# A nanobody against SPTBN5: reading the interface

This site on human spectrin beta chain, non-erythrocytic 5 (SPTBN5) poses a mixed chemical problem. Its strands present hydrophobic side chains to be covered, while nearby serine-rich loops and charged groups need polar partners if they are to give up water. The binder is a 122-residue nanobody. All structures and changes in binding described here are predictions, and none has been measured.

Target sequence: TPTMEGSLEFKQHLLPGGRQPSSSSWDSCRGNLQGSSLSLFLDERMAAEKVASIALLDLTGARCERLRGRHGRKHTFSLRLTSGAEILFAAPSEEQAESWWRALGSTAA

Starting nanobody: EVQVVESGGGLVQPGGSLRLSCAASGFTFSNYDYAMGWYRQAPGNQHERVAIITSGGSTYYPDSVKGRFTISRDNAKNTGYLQMNSLKSEDTAVYYCATRVDYTFSGIWDYWGQGTQVTVSS

The predicted pose of the binder on its target:
Amino acid sequence: TPTMEGSLEFKQHLLPGGRQPSSSSWDSCRGNLQGSSLSLFLDERMAAEKVASIALLDLTGARCERLRGRHGRKHTFSLRLTSGAEILFAAPSEEQAESWWRALGSTAA
Amino acid sequence: EVQVVESGGGLVQPGGSLRLSCAASGFTFSNYDYAMGWYRQAPGNQHERVAIITSGGSTYYPDSVKGRFTISRDNAKNTGYLQMNSLKSEDTAVYYCATRVDYTFSGIWDYWGQGTQVTVSS
């Protein structure tokens, strides 16, 4: 069973190595946190197929910070991976953003 | 150095077709499939995801292009393709290819190309 799952918006701010993506905008996903791994699916259909995740992120050594409504969204947090990649997330509510932040922070520890 | 390069853009009349290519180079090639996506961005708009092909070969399209666009890949050449048929003026945009070549490295997409312009005009 996942530690946490739910709807998120995401925006890849930095690629691995700290590189800038050629195109970056908010997109929708469903997040599924299991152990130290965060899986992102583009929609419910992709999640149900189990082989269609767009990302499987290793959270070992990652840092998660609350952003207090940056980049055109209100309930935001960032995830900085040891690779140098940085992904911004927005949750549907402040309560859900707090829950994600707590779950991701304890996993990274 | 890893590079991802799009090609195949150009000017086409409504109803026409184009095939875009996405060639990846500069990493260790393997027998494993990798995921690829195509995105587009018109001036002043946010980017739109128009096609995904997963490592397992499943494909996904938004309704705006479903039935007209087909993503595919040639694993031996480390190259993906976007076949665009029945093109409309609203398909005018810069098209970007993104790849995920290793699921153990962090990031949603690992590499992006610089983009190729597609213009659909009478």

Numbering is sequential along each chain and follows no antibody scheme. At the start, binder Ile108 in CDR3 rests on target Phe10, Leu40, Ala55 and Ile87. The framework lies along target Ser22 to Ser25, and binder Arg49 forms a salt bridge with target Asp27. Each step mutates the running best and is compared with it.

## CDR2 and the flanks of CDR3

Step 1, T54V+W109T, is predicted to bind far worse than the start, which stays the running best. Binder Thr54 normally touches target Ala52, and the backbone of binder Trp109 hydrogen-bonds to target Gln12. The mutant has no reliable pose, so contacts cannot show which mutation does the damage.

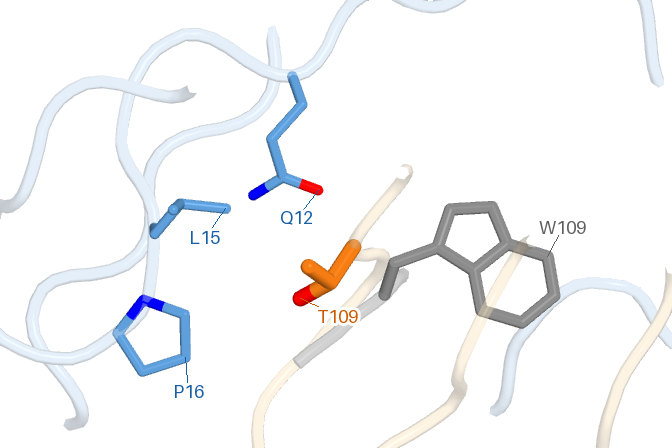
W109T near target Gln12, Leu15 and Pro16, with the old side chain gray, the new one orange and target residues blue. Dashes in these pictures mark polar contacts in a single prediction; the description keeps to bonds found in a majority of the models.

Step 2, Y60N+D102G, is predicted to bind better and becomes the running best. In CDR2, Tyr60 leans on target Met46, whereas Asn60 meets target Leu42 and hydrogen-bonds to Asp43. A small amide plausibly suits this acidic spot. Binder position 102 has no lasting contact before or after, but may still share the credit.

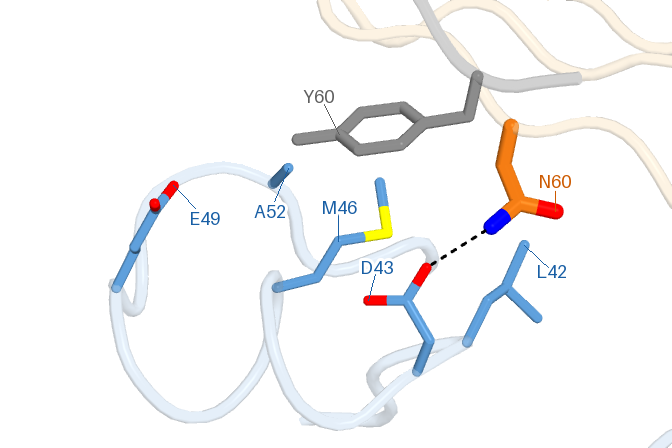
Y60N beside target Leu42, Asp43 and Met46.

With G102D+W109R, step 3 is predicted to bind far worse and is dropped. Binder Trp109 lies against target Ile54 as well as bonding to Gln12, and the mutant cannot be placed with confidence. Both replacements of Trp109 fare badly, suggesting that its ring matters, though neither is tested alone.

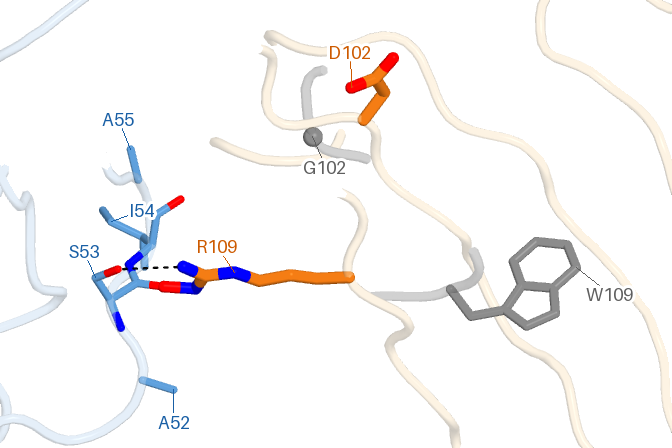
W109R+G102D, with the old binder laid onto the new pose near target Ala52 to Ala55.

G102P alone, in step 4, is predicted to bind worse, so glycine stays. Neither residue holds a target contact. Elsewhere, binder Tyr39 gains a hydrogen bond to target Asp27, while binder Tyr96 and Trp112 lose their packing against target Ser22. Proline's rigid backbone may shift how the nanobody sits.

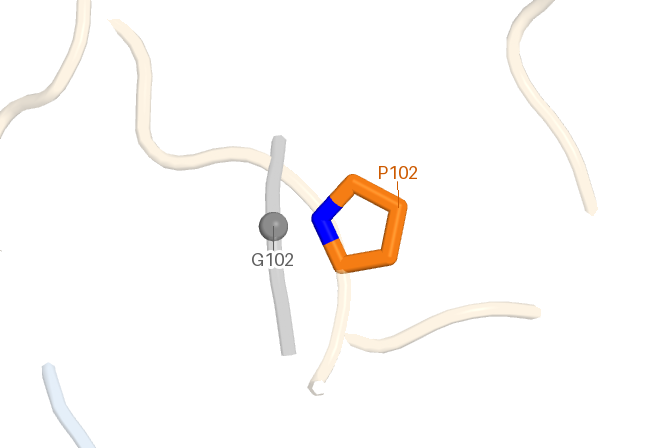
G102P, with the old binder laid onto the new pose and no target residue close enough to draw.

## The middle of CDR3

Step 5 makes G102D+G107S, which is predicted to bind better and is carried forward. Binder Gly107 only grazes target Gln12, Ala55, Leu57, Leu81 and Ala85. Ser107 settles against target Pro16, and binder Ile108 regains a contact with target Leu40 lost in step 2. The restored Asp102 has no steady partner, so a small side chain filling space at 107 is the likelier, though unproven, explanation.

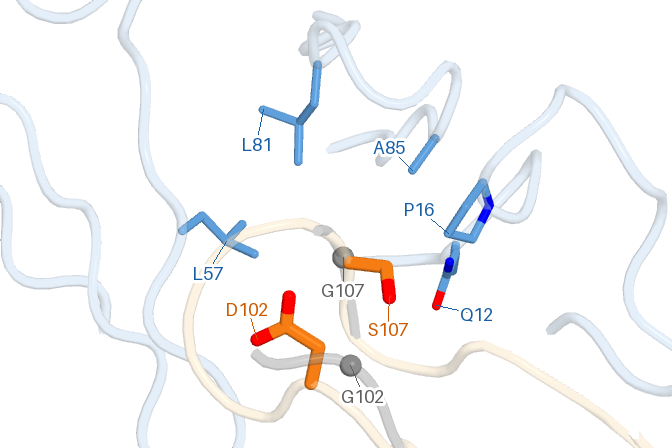
G107S+G102D, with target Gln12, Pro16, Leu57, Leu81 and Ala85.

S106P+S107G, step 6, is predicted to bind far worse and is set aside. In the running best, the Ser106 backbone hydrogen-bonds to target Ser83 and Ser107 touches target Pro16. No dependable pose emerges for the mutant. Proline lacks a backbone NH and may distort the loop, while glycine removes the side chain next door.

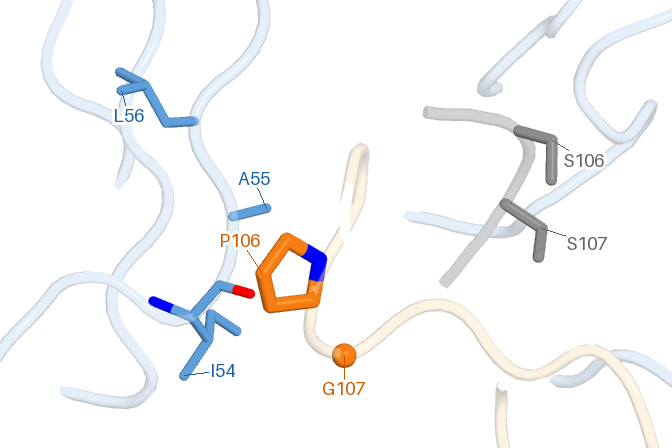
S106P+S107G, with the old binder laid onto the new pose near target Ile54, Ala55 and Leu56.

In step 7, S107G+I108M is predicted to bind far worse, leaving the running best unchanged. Binder Ile108 nests among target Phe10, Leu40, Ile54, Ala55 and Ile87. The longer, more flexible methionine may fit this patch poorly, but the mutant's placement is uncertain and Ser107 is lost too.

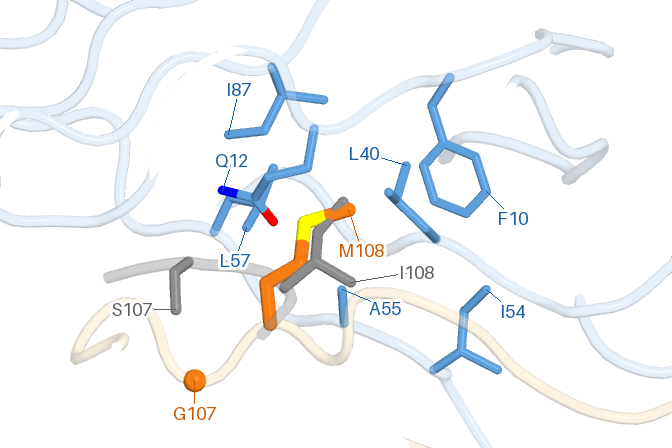
I108M+S107G among target Phe10, Leu40, Ile54, Ala55 and Ile87.

Step 8 tries S106E+S107G, which is predicted to bind far worse and is discarded. Without a trustworthy pose, the fate of the contacts to target Ser83 and Pro16 is unknown. Glutamate's charge may be unwelcome, but steps 6 to 8 all share S107G, which could be a common cause, even though earlier designs dock with Gly107.

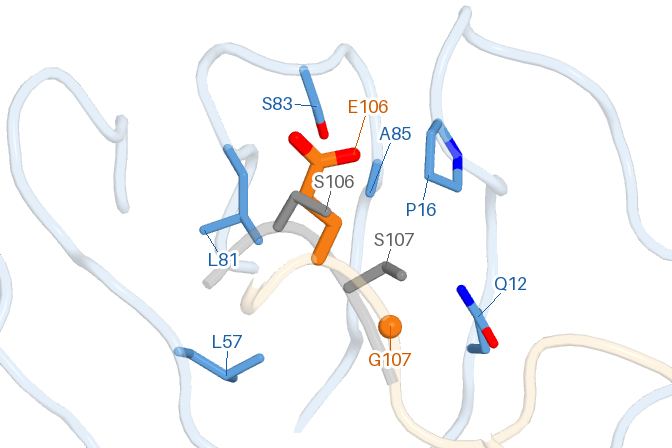
S106E+S107G near target Pro16, Leu81 and Ser83.

## CDR1 and the rim of the interface

Step 9, F29L+Y32S+T104S, is predicted to bind better, and all three mutations enter the running best. The CDR1 positions, 29 and 32, make no stable target contact in either form. Binder Thr104 brushes target Asp58, while Ser104 has no regular partner. Binder Tyr103 gains a contact with target Pro16, which hints at an indirect effect on loop shape, but the mutated residues' own contacts do not explain the gain.

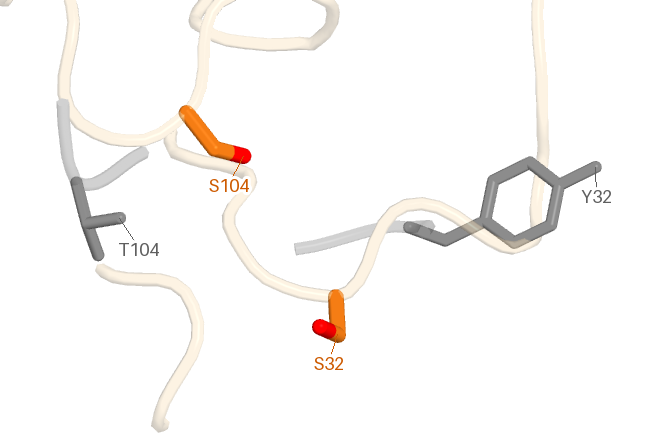
T104S+Y32S, with the old binder laid onto the new pose and no target residue within drawing range.

For T54V+S58Y+S106R, step 10, predicted binding is about the same, and the running best stands. Binder Val54 touches target Ala52 as threonine does. Tyr58 reaches target Met46 and Ala52, where serine only skims the latter. Arg106 keeps the backbone bond to target Ser83 and adds packing there. Losses elsewhere, including binder Tyr103 on target Pro16, may offset these additions.

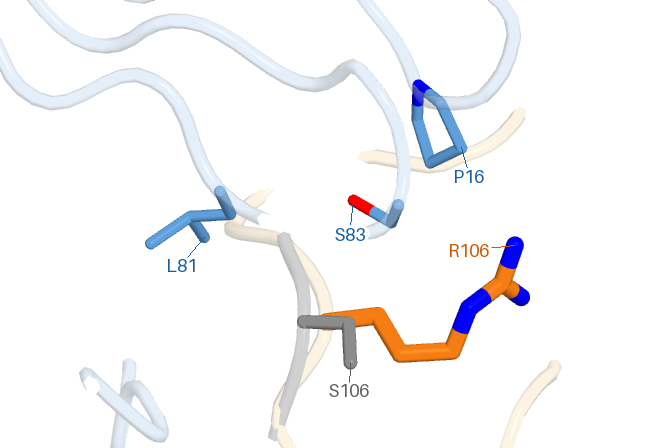
S106R beside target Pro16, Leu81 and Ser83.

## The hydrophobic patch and its neighbours

The single mutation I108F, step 11, is predicted to bind far worse and is not kept. Like isoleucine, phenylalanine contacts target Phe10, Leu40 and Ile54, but it trades Ile87 for Ala55. Binder His47 also loses its backbone hydrogen bond to target Ser25. The ring may be too bulky to seat properly, which suggests that this patch selects for shape as well as hydrophobicity.

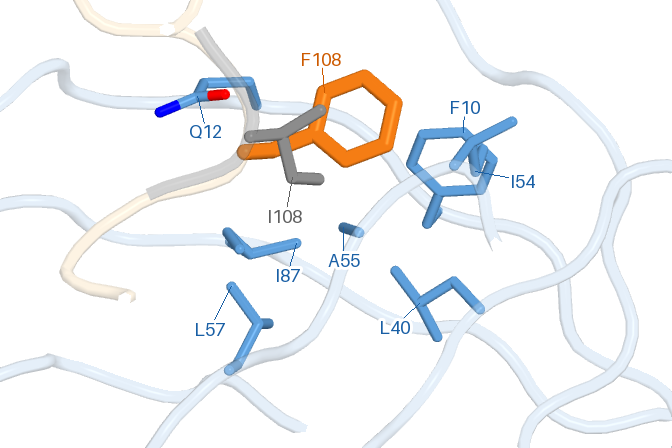
I108F among target Phe10, Leu40, Ile54, Ala55 and Ile87.

Step 12, T54V+S106R, is predicted to bind about as well as the running best, which it does not replace. Binder Val54 retains target Ala52, and Arg106 again adds packing to its backbone bond with target Ser83. Valine's apparent harmlessness here points to W109T as the likelier problem in step 1.

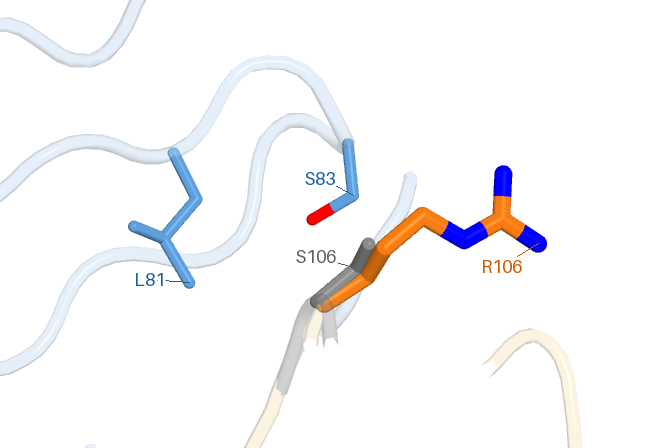
S106R next to target Leu81 and Ser83.

S107A, in step 13, leaves predicted binding essentially unchanged, and serine is retained. Alanine sits against target Pro16 just as serine does. The hydroxyl therefore seems dispensable, with a single carbon enough to meet the proline ring.

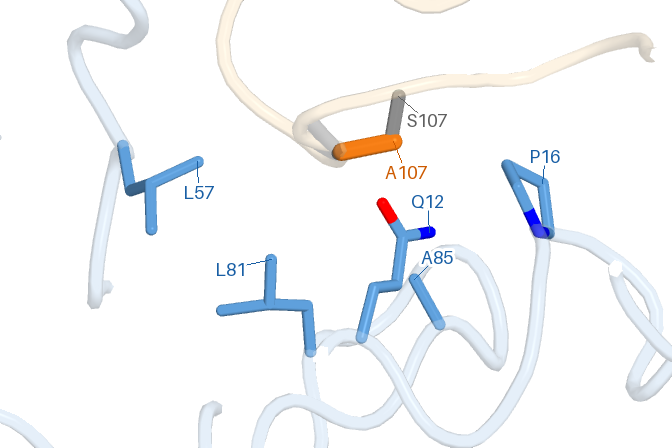
S107A near target Gln12, Pro16 and Leu57.

Step 14, I52T+S104T, is predicted to bind far worse and is rejected. Binder Ile52 packs against target Ile54, Ser104 has no steady contact, and the mutant finds no convincing pose. Since earlier designs accommodate Thr104, the smaller, more polar side chain at 52 is the stronger suspect, though it is not isolated.

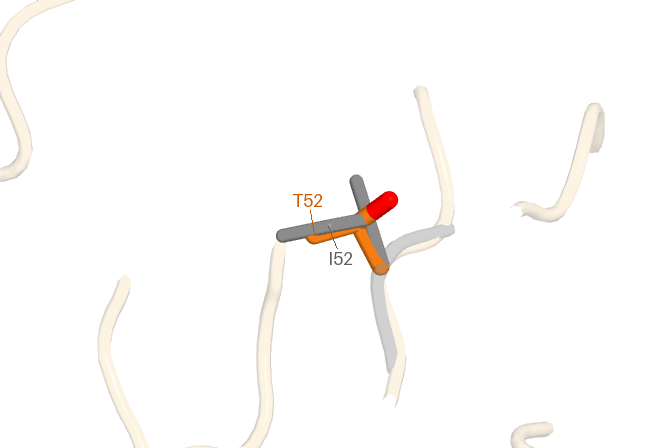
I52T, with the old binder laid onto the new pose and no target residue near enough to show.

## The interface as a whole

The overall best is the step 9 design, which is predicted to bind far better than the start and has a confidently modelled interface. It carries F29L+Y32S+Y60N+T104S+G107S, with position 102 back at aspartate.

Final nanobody: EVQVVESGGGLVQPGGSLRLSCAASGFTLSNSDYAMGWYRQAPGNQHERVAIITSGGSTNYPDSVKGRFTISRDNAKNTGYLQMNSLKSEDTAVYYCATRVDYSFSSIWDYWGQGTQVTVSS

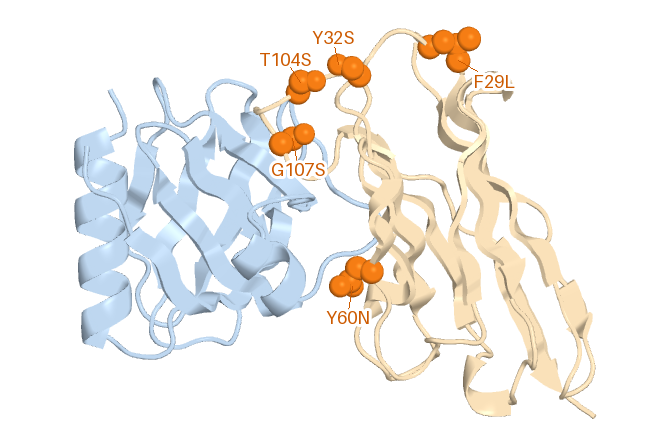
The final complex, with the target pale blue, the binder pale orange and side chains that differ from the start as orange spheres.

The predictions favor a branched aliphatic core, with binder Ile108 on target Phe10, Leu40, Ile54 and Ile87, and binder Ile52 also on Ile54. Around it they favor serine or alanine at 107 against target Pro16, probably asparagine at 60 facing target Asp43, and a retained Trp109. The CDR3 backbone bonds to target Gln12, Arg19, Asp58 and Ser83. In the framework, whose contacts are untested by mutation, Arg49 pairs with target Asp27, while His47, Tyr96 and Trp112 line the serine loop.

Binder Val54, Tyr58 and Arg106 appear tolerated in the combinations tried, without predicted benefit. The clearest things to avoid are phenylalanine at 108 and proline at 102. On the weaker evidence of paired mutations, the predictions also disfavor glycine at 107, methionine at 108, proline or glutamate at 106, threonine at 52 and the loss of Trp109.